# Nanobody variants against an Actinomycetota oxidoreductase dimerisation domain protein

The target was a pyridine nucleotide-disulphide oxidoreductase dimerisation domain-containing protein from Actinomycetota.

Target sequence: MLVSTHYYSDVAYGWALEDTTSFCKLLADRSTRTLVGAHIIGPHASSLIQQLIQGIRYDRTIDEMATGQYYIHPALGEVIENALLGFGAA

Starting nanobody, numbered sequentially: QVQLQESGGGLVQPGGSLRLSCAASGSISDALAMGWYRQVPGKERELVATININGNTRFADSARGRFTISRGNAKNTVYLQMNNLKPEDTAVYYCWSLWESPLLEGTWGQGTQVTVSS

Predicted complex (target, then binder):
């Protein structure tokens, strides 16, 4: 099982909010590189997790979710992009 | 909360077949994904097969071509058909399900033993 954790403060938007405690922790299966868990703690967690639910519904890998779309900058959604990229390349 | 009930494990000879069943209770919604993992003592749980809410399936390389996964007629029921079983398939098999929630968390069954031995 792969784990990736990124804090809101790791992206420009979250840093500007001075949020030092909120985070996104993702879990993926090593062999299929698909999400098996997501724990988002902080403001807007419900909105942020919604894109991951869509990715799972359409059978996207963590790689497809990370690079298959443009993430708006600066925006809090970049926490999700960074967490997905944090699993490393296949 | 959601509970998973597995059945169908047991002892089988090499080349034999088993069908594992899993049903979820305690939820009125459909699971976003369900599947099977297995664990040999001293090793991490590894994915065997999953099926998502849209019917898309994924398999570990070791299972591809020998195992099939399907959804049952009852909601939140999944089957794993295991054919041409080998001694290296011996493990505890766990049903797994993923539910839509603010915390995307998996739910695990208690496990059922599959033993492939002559």
């Amino acid at each position: 099982m792969l784990v990736s954790t990124h804090y809101y403060s790791d992206v420009a938007y979250g840093w500007a909010l001075e949020d030092t405690t909120s985070f996104c922790k993702l879990l993926a299966d090593r062999s299929t590189r698909t999400l098996v868990g997501a724990h988002i703690i902080g403001p807007h967690a419900s909105s942020l997790i919604q894109q991951l639910i869509q990715g799972i519904r359409y059978d996207r890998t963590i790689d497809e979710m990370a690079t298959g779309q443009y993430y708006i900058h600066p925006a809090l959604g970049e926490v999700i992009e960074n967490a997905l990229l944090g699993f490393g390349a296949a | 909360q959601v509970q998973l009930q597995e059945s169908g494990g047991g002892l089988v000879q090499p080349g034999g077949s088993l069908r594992l069943s899993c049903a979820a209770s305690g939820s009125i919604s459909d699971a976003l994904a369900m599947g099977w993992y297995r664990q040999v003592p001293g090793k991490e749980r590894e994915l065997v097969a999953t099926i998502n809410i849209n019917g898309n399936t994924r398999f570990a390389d070791s299972a591809r071509g020998r195992f099939t996964i399907s959804r049952g007629n009852a909601k939140n029921t999944v089957y794993l058909q295991m054919n041409n079983l080998k001694p290296e398939d011996t493990a505890v098999y766990y049903c797994w399900s993923l539910w839509e929630s603010p915390l995307l968390e998996g739910t695990w069954g208690q496990g059922t033993q599959v033993t492939v031995s002559s």

All structures and binding changes described here are computational predictions, not experimental observations.

## Variant 1

The nanobody received I to D at position 53 in CDR2, and L to H at 104 and E to L at 105 in CDR3. I53 had packed on target R57, and E105 on target H39. L104 had made a backbone hydrogen bond with target A38 and lain against target I49, I53 and I56.

Predicted binding was essentially unchanged, and the starting design remained the running best. D53 formed a salt bridge with target R57, H104 moved to target H39, and L105 took over the backbone bond and much of the hydrophobic packing. The loop apparently shifted to keep a leucine on that patch.

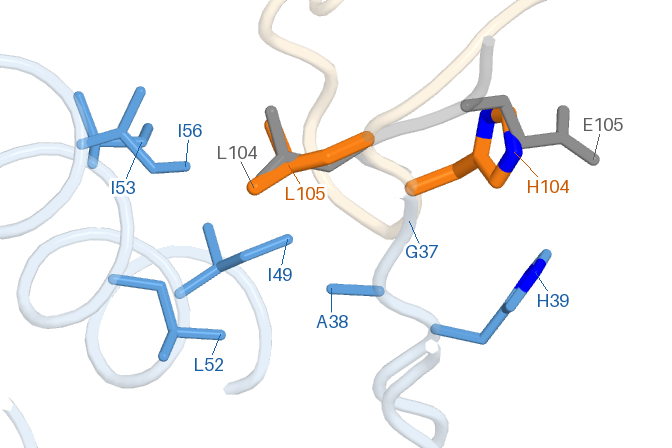
L to H at 104 and E to L at 105 near target A38, H39 and I49, with old side chains gray, new ones orange and target residues blue. Here and below, any dashes link polar atoms that lie close in one sampled model; the discussion ignores those that don't recur across predictions.

## Variant 2

CDR2 was mutated from N to S at position 56 and R to F at 58. N56 had rested on target D59. R58 had formed a salt bridge and a backbone hydrogen bond with that aspartate, while touching target T32 and T34.

The pair was predicted to weaken binding and was dropped. No reliable pose emerged, although phenylalanine's inability to form the salt bridge offered a possible explanation.

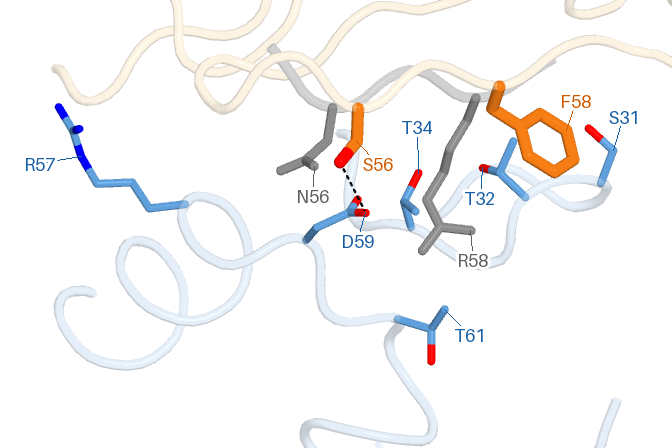
N to S at 56 and R to F at 58, near target T32, T34 and D59.

## Variant 3

The mutations were D to E at position 30 in CDR1 and L to F at 103 in CDR3. D30 had no consistent target contact, whereas L103 had packed against target H39.

The modelled interface improved, making this the running best. E30 still had no steady partner, F103 stayed on target H39, and binder L104 gained target G37. The larger ring may have seated the loop better, but neither mutation was tested alone.

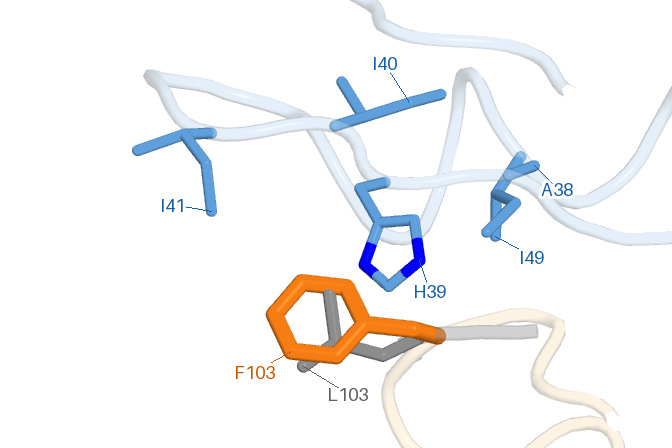
L to F at 103, beside target A38, H39 and I49.

## Variant 4

This variant combined N to K at position 56, R to Y at 58 and F to A at 103. N56 and R58 had both engaged target D59, and F103 had leaned on target H39.

It was predicted to bind much more weakly and was discarded. Its placement was uncertain, but removing both the arginine and the ring may have loosened two loops at once.

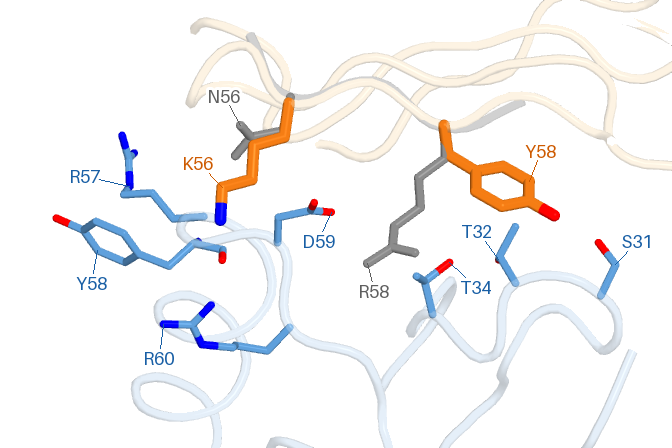
N to K at 56 and R to Y at 58, overlaid on the earlier design's pose near target T34 and D59.

## Variant 5

CDR3 received F to I at position 103 and L to S at 104. F103 had touched target H39, while L104 had covered target G37, A38, I49, I53 and I56.

The modelled interface deteriorated sharply, with no dependable pose, and the running best stood. A small polar serine would cover the isoleucine patch poorly, though the ring's removal may also have mattered.

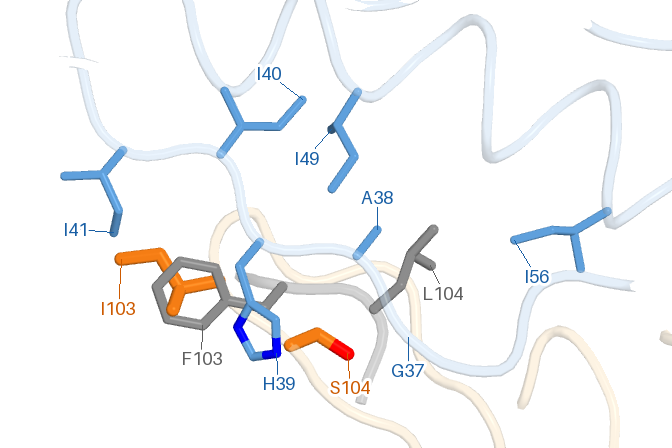
F to I at 103 and L to S at 104, near target H39, I49 and I56.

## Variant 6

The only mutation was N to R at position 52 in CDR2. N52 had hydrogen-bonded to the backbone of target I56 and R57.

This was predicted to strengthen binding and was carried forward. R52 formed a salt bridge with target D59, and binder N56 gained a hydrogen bond to the same residue. The charge pairing presumably outweighed the lost backbone bonds and the loss of binder F103's contact with target H39.

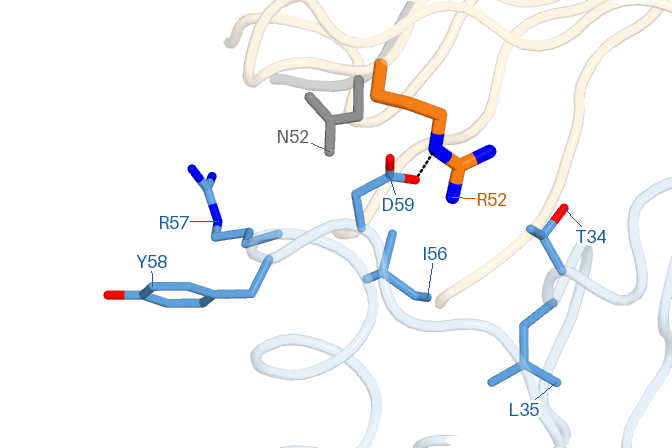
N to R at 52, beside target I56, R57 and D59.

## Variant 7

The mutations were N to D at position 56 and F to Y at 103. N56 had hydrogen-bonded to target D59, while F103 had no steady partner in the running best.

The combination was computed to be strongly unfavorable and was rejected. It added an acid near target D59 and a hydroxyl to the ring, but without a trustworthy pose the cause remained unresolved.

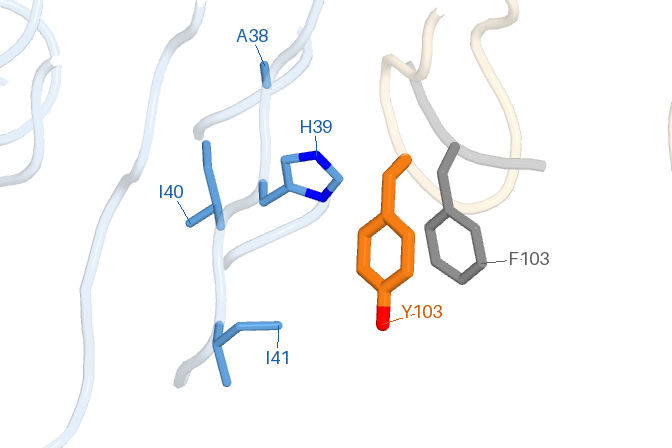
F to Y at 103, near target A38, H39 and I41.

## Variant 8

CDR3 was changed from L to V at position 98 and F to Y at 103. L98 had packed between target V36 and I56, and F103 had lacked a consistent contact.

These mutations were predicted to destabilize the complex greatly and were not kept. V98 only grazed target I56, and Y103 brushed target A38 and I49. Tyrosine was shared with the previous variant, suggesting that its hydroxyl suited this nonpolar surface poorly.

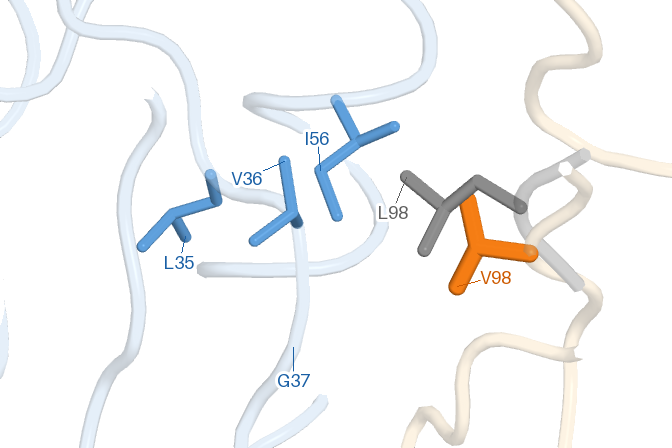
L to V at 98, near target V36 and I56.

## Variant 9

This variant carried N to V at position 56 and L to K at 98. N56 had bonded to target D59, and L98 had sat against target V36 and I56.

It was predicted to bind far more weakly, leaving the running best in place. No credible pose was found. Burying lysine's charge between hydrophobic residues was a plausible cost, and valine could not keep the hydrogen bond.

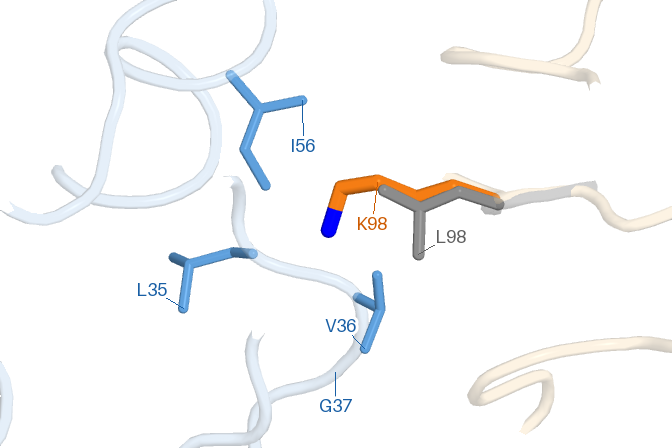
L to K at 98, overlaid on the earlier design's pose near target V36 and I56.

## Variant 10

The mutations were R to Y at position 52, R to K at 58 and E to F at 100 in CDR3. Both arginines had paired with target D59. E100 had paired with target R57 and packed on target I53.

The modelled interface deteriorated severely, and the variant was set aside. Its pose was unreliable, but altering these salt bridges together probably cost too much charge complementarity, even with lysine remaining positive.

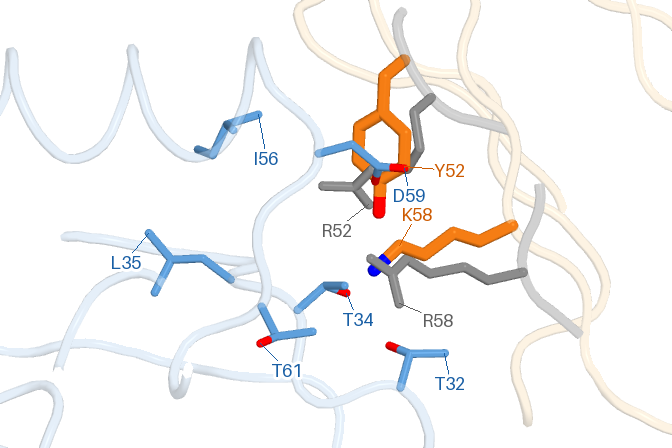
R to Y at 52 and R to K at 58, near target T34, I56 and D59.

## Variant 11

CDR3 received P to N at position 102 and G to A at 106. P102 had made no lasting contact, and G106 had only skimmed target V36.

The pair was predicted to stabilize the complex and joined the running best. N102 had no steady partner, and A106 lightly touched target V36 and G37. In the binder framework, Y37 traded a hydrogen bond to target D29 for packing on target V36, and E44 bonded to the backbone of target M1. Altered loop flexibility may have helped, since the mutated residues' own contacts explained little.

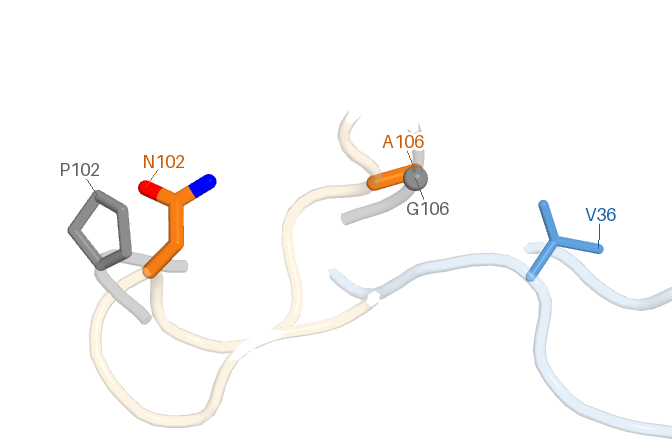
P to N at 102 and G to A at 106, with target V36.

## Variant 12

The single mutation was F to V at position 103, where the ring now packed on target I49.

This was predicted to weaken binding, so phenylalanine stayed. V103 still reached target I49, but binder Y37 lost target V36 and binder E44 lost a salt bridge with target R30. Hydrophobicity alone seemed insufficient here, and the ring's size or shape probably helped position the nanobody.

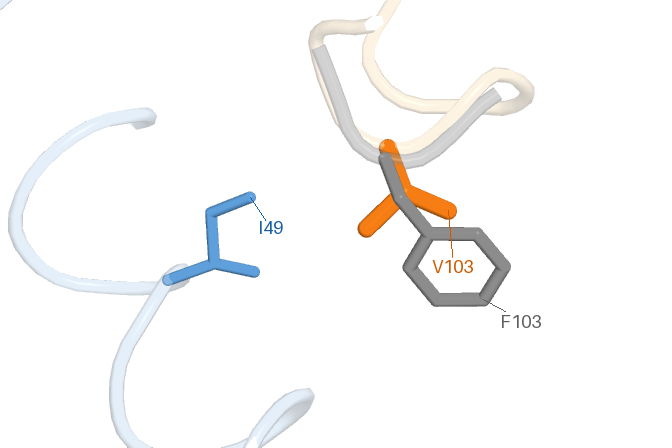
F to V at 103, beside target I49.

## Variant 13

The mutations were A to L at position 33 in CDR1 and R to P at 52. A33 had grazed target I56, while R52 had packed on it and paired with target D59.

The result was computed to be unfavorable and was not retained. L33 made only glancing contact with target L35 and I56, and P52 touched target D59 without a salt bridge. The added bulk apparently did not repay the lost polar interaction.

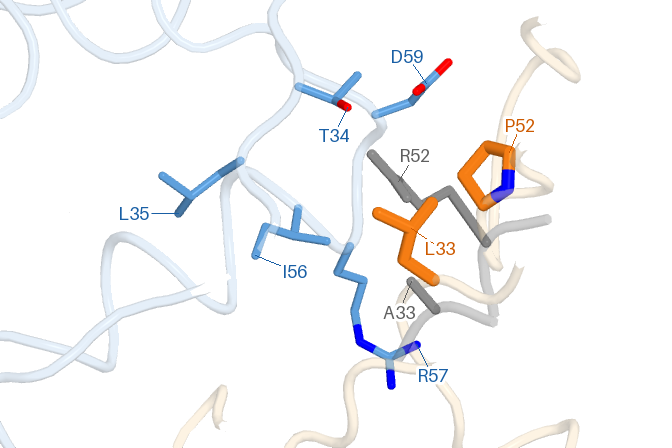
A to L at 33 and R to P at 52, near target L35, I56 and D59.

## Variant 14

N to D at position 56 and F to Y at 103 were tried on the updated running best. N56 had rested on target D59, and F103 on target I49.

The variant was predicted to bind much more weakly and was dropped, again without a reliable pose. Every variant containing Y103 had now fared poorly, which cast suspicion on the hydroxyl without isolating it.

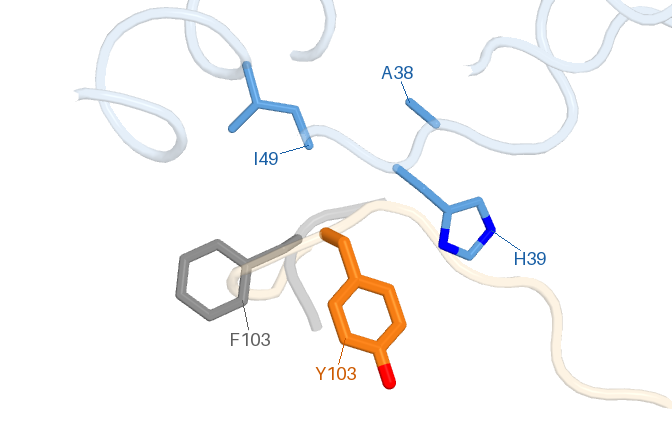
F to Y at 103, near target A38, H39 and I49.

## Variant 15

This variant paired A to Y at position 33 with R to W at 58. A33 had lightly touched target I56. R58 had packed on target T34 and held target D59 through both charge and a backbone hydrogen bond.

A large weakening of binding was predicted, and the running best stood. Y33 packed on target I56, but W58 touched only target T32. The aromatic packing probably could not replace arginine's grip on the aspartate.

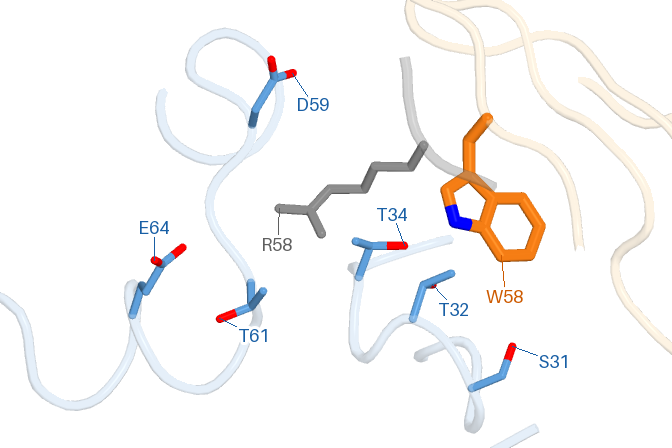
R to W at 58, near target T32, T34 and D59.

## Variant 16

The mutations were R to G at position 52 and F to T at 103. R52 had contacted target I56 and D59, and F103 had packed on target I49.

They were predicted to destabilize the complex substantially and were discarded. G52 had no steady contact, and T103 merely brushed target A38, H39 and I49. Both smaller residues likely left the interface underfilled.

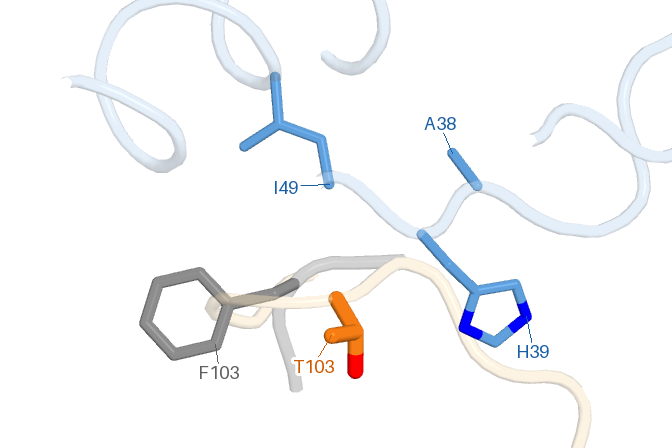
F to T at 103, near target A38, H39 and I49.

## Variant 17

The lone mutation was L to Q at position 98, where leucine had packed on target V36 and I56.

It was computed to be highly unfavorable, and leucine was retained. Q98 kept both contacts and added hydrogen bonds to the backbone of target L35 and V36, but binder L32, Y37 and E44 each lost an interaction. The new bonds probably failed to offset burying a polar amide in a hydrophobic site.

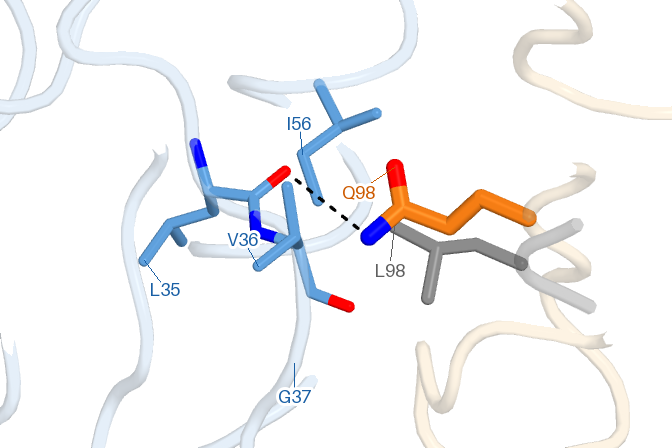
L to Q at 98, beside target L35, V36 and I56.

## Variant 18

The mutations were R to N at position 52, N to D at 56 and L to V at 98. R52 had touched target I56 and paired with target D59, N56 had rested on target D59, and L98 had packed on target V36 and I56.

This variant was predicted to bind more tightly and became the running best. N52 regained its backbone bonds to target I56 and R57, and binder N54 also bonded to the R57 backbone. D56 sat near the like-charged target D59, while V98 only grazed its neighbors. The restored hydrogen bonds may have compensated, though no mutation could be credited individually. D56 and V98 were thus tolerated here, further implicating Y103 in variants 7, 8 and 14.

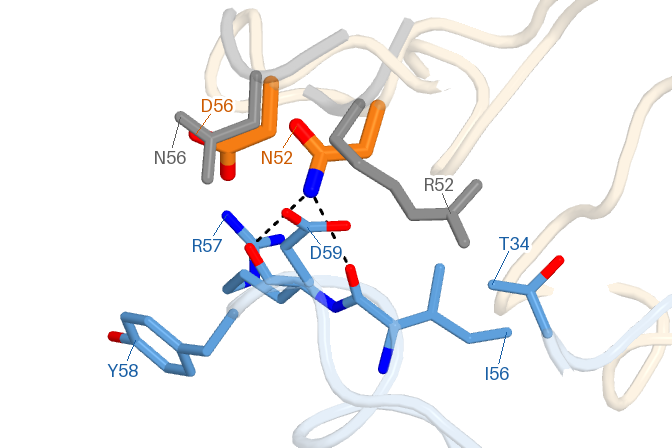
R to N at 52 and N to D at 56, near target I56, R57 and D59.

## The final design and what the target favors

Variant 18 was the best overall, with a confidently modelled interface and much stronger predicted binding than the start. It retained E30, D56, V98, N102, F103 and A106, with position 52 back at asparagine.

Final sequence: QVQLQESGGGLVQPGGSLRLSCAASGSISEALAMGWYRQVPGKERELVATININGDTRFADSARGRFTISRGNAKNTVYLQMNNLKPEDTAVYYCWSVWESNFLEATWGQGTQVTVSS

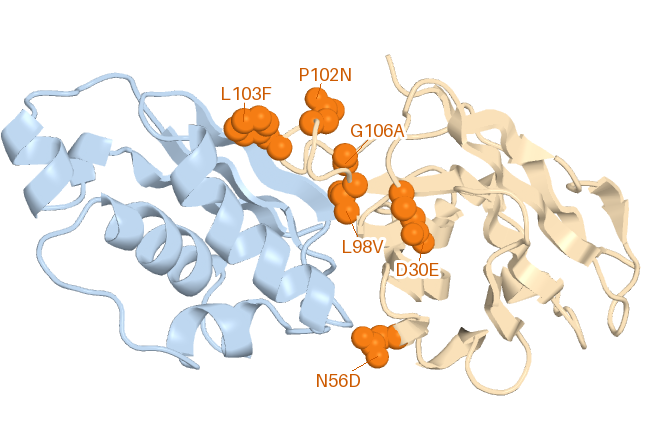
The final complex, with the target pale blue, the nanobody pale orange and side chains differing from the start as orange spheres.

The predictions favored hydrophobic cover for target I49, L52, I53 and I56. Binder L104 supplied it while pairing its backbone with target A38, helped by binder L32 and by F103 against target A45, S46 and I49. Binder Y37, W96 and W108 packed around target V36, and position 98 accepted leucine or, in the final context, valine.

Around this core, the predictions favored binder R58 against target D59, with binder E100 and E44 pairing with target R57 and R30. Position 52 suited either arginine for a salt bridge or asparagine for backbone hydrogen bonds, depending on context.

The clearest things to avoid, each computed to be unfavorable alone, were polar glutamine at binder position 98 and the smaller valine at 103. Tyrosine at 103, serine at 104, lysine at 98 and replacements for R58 also looked unfavorable, although they were tested only alongside other mutations.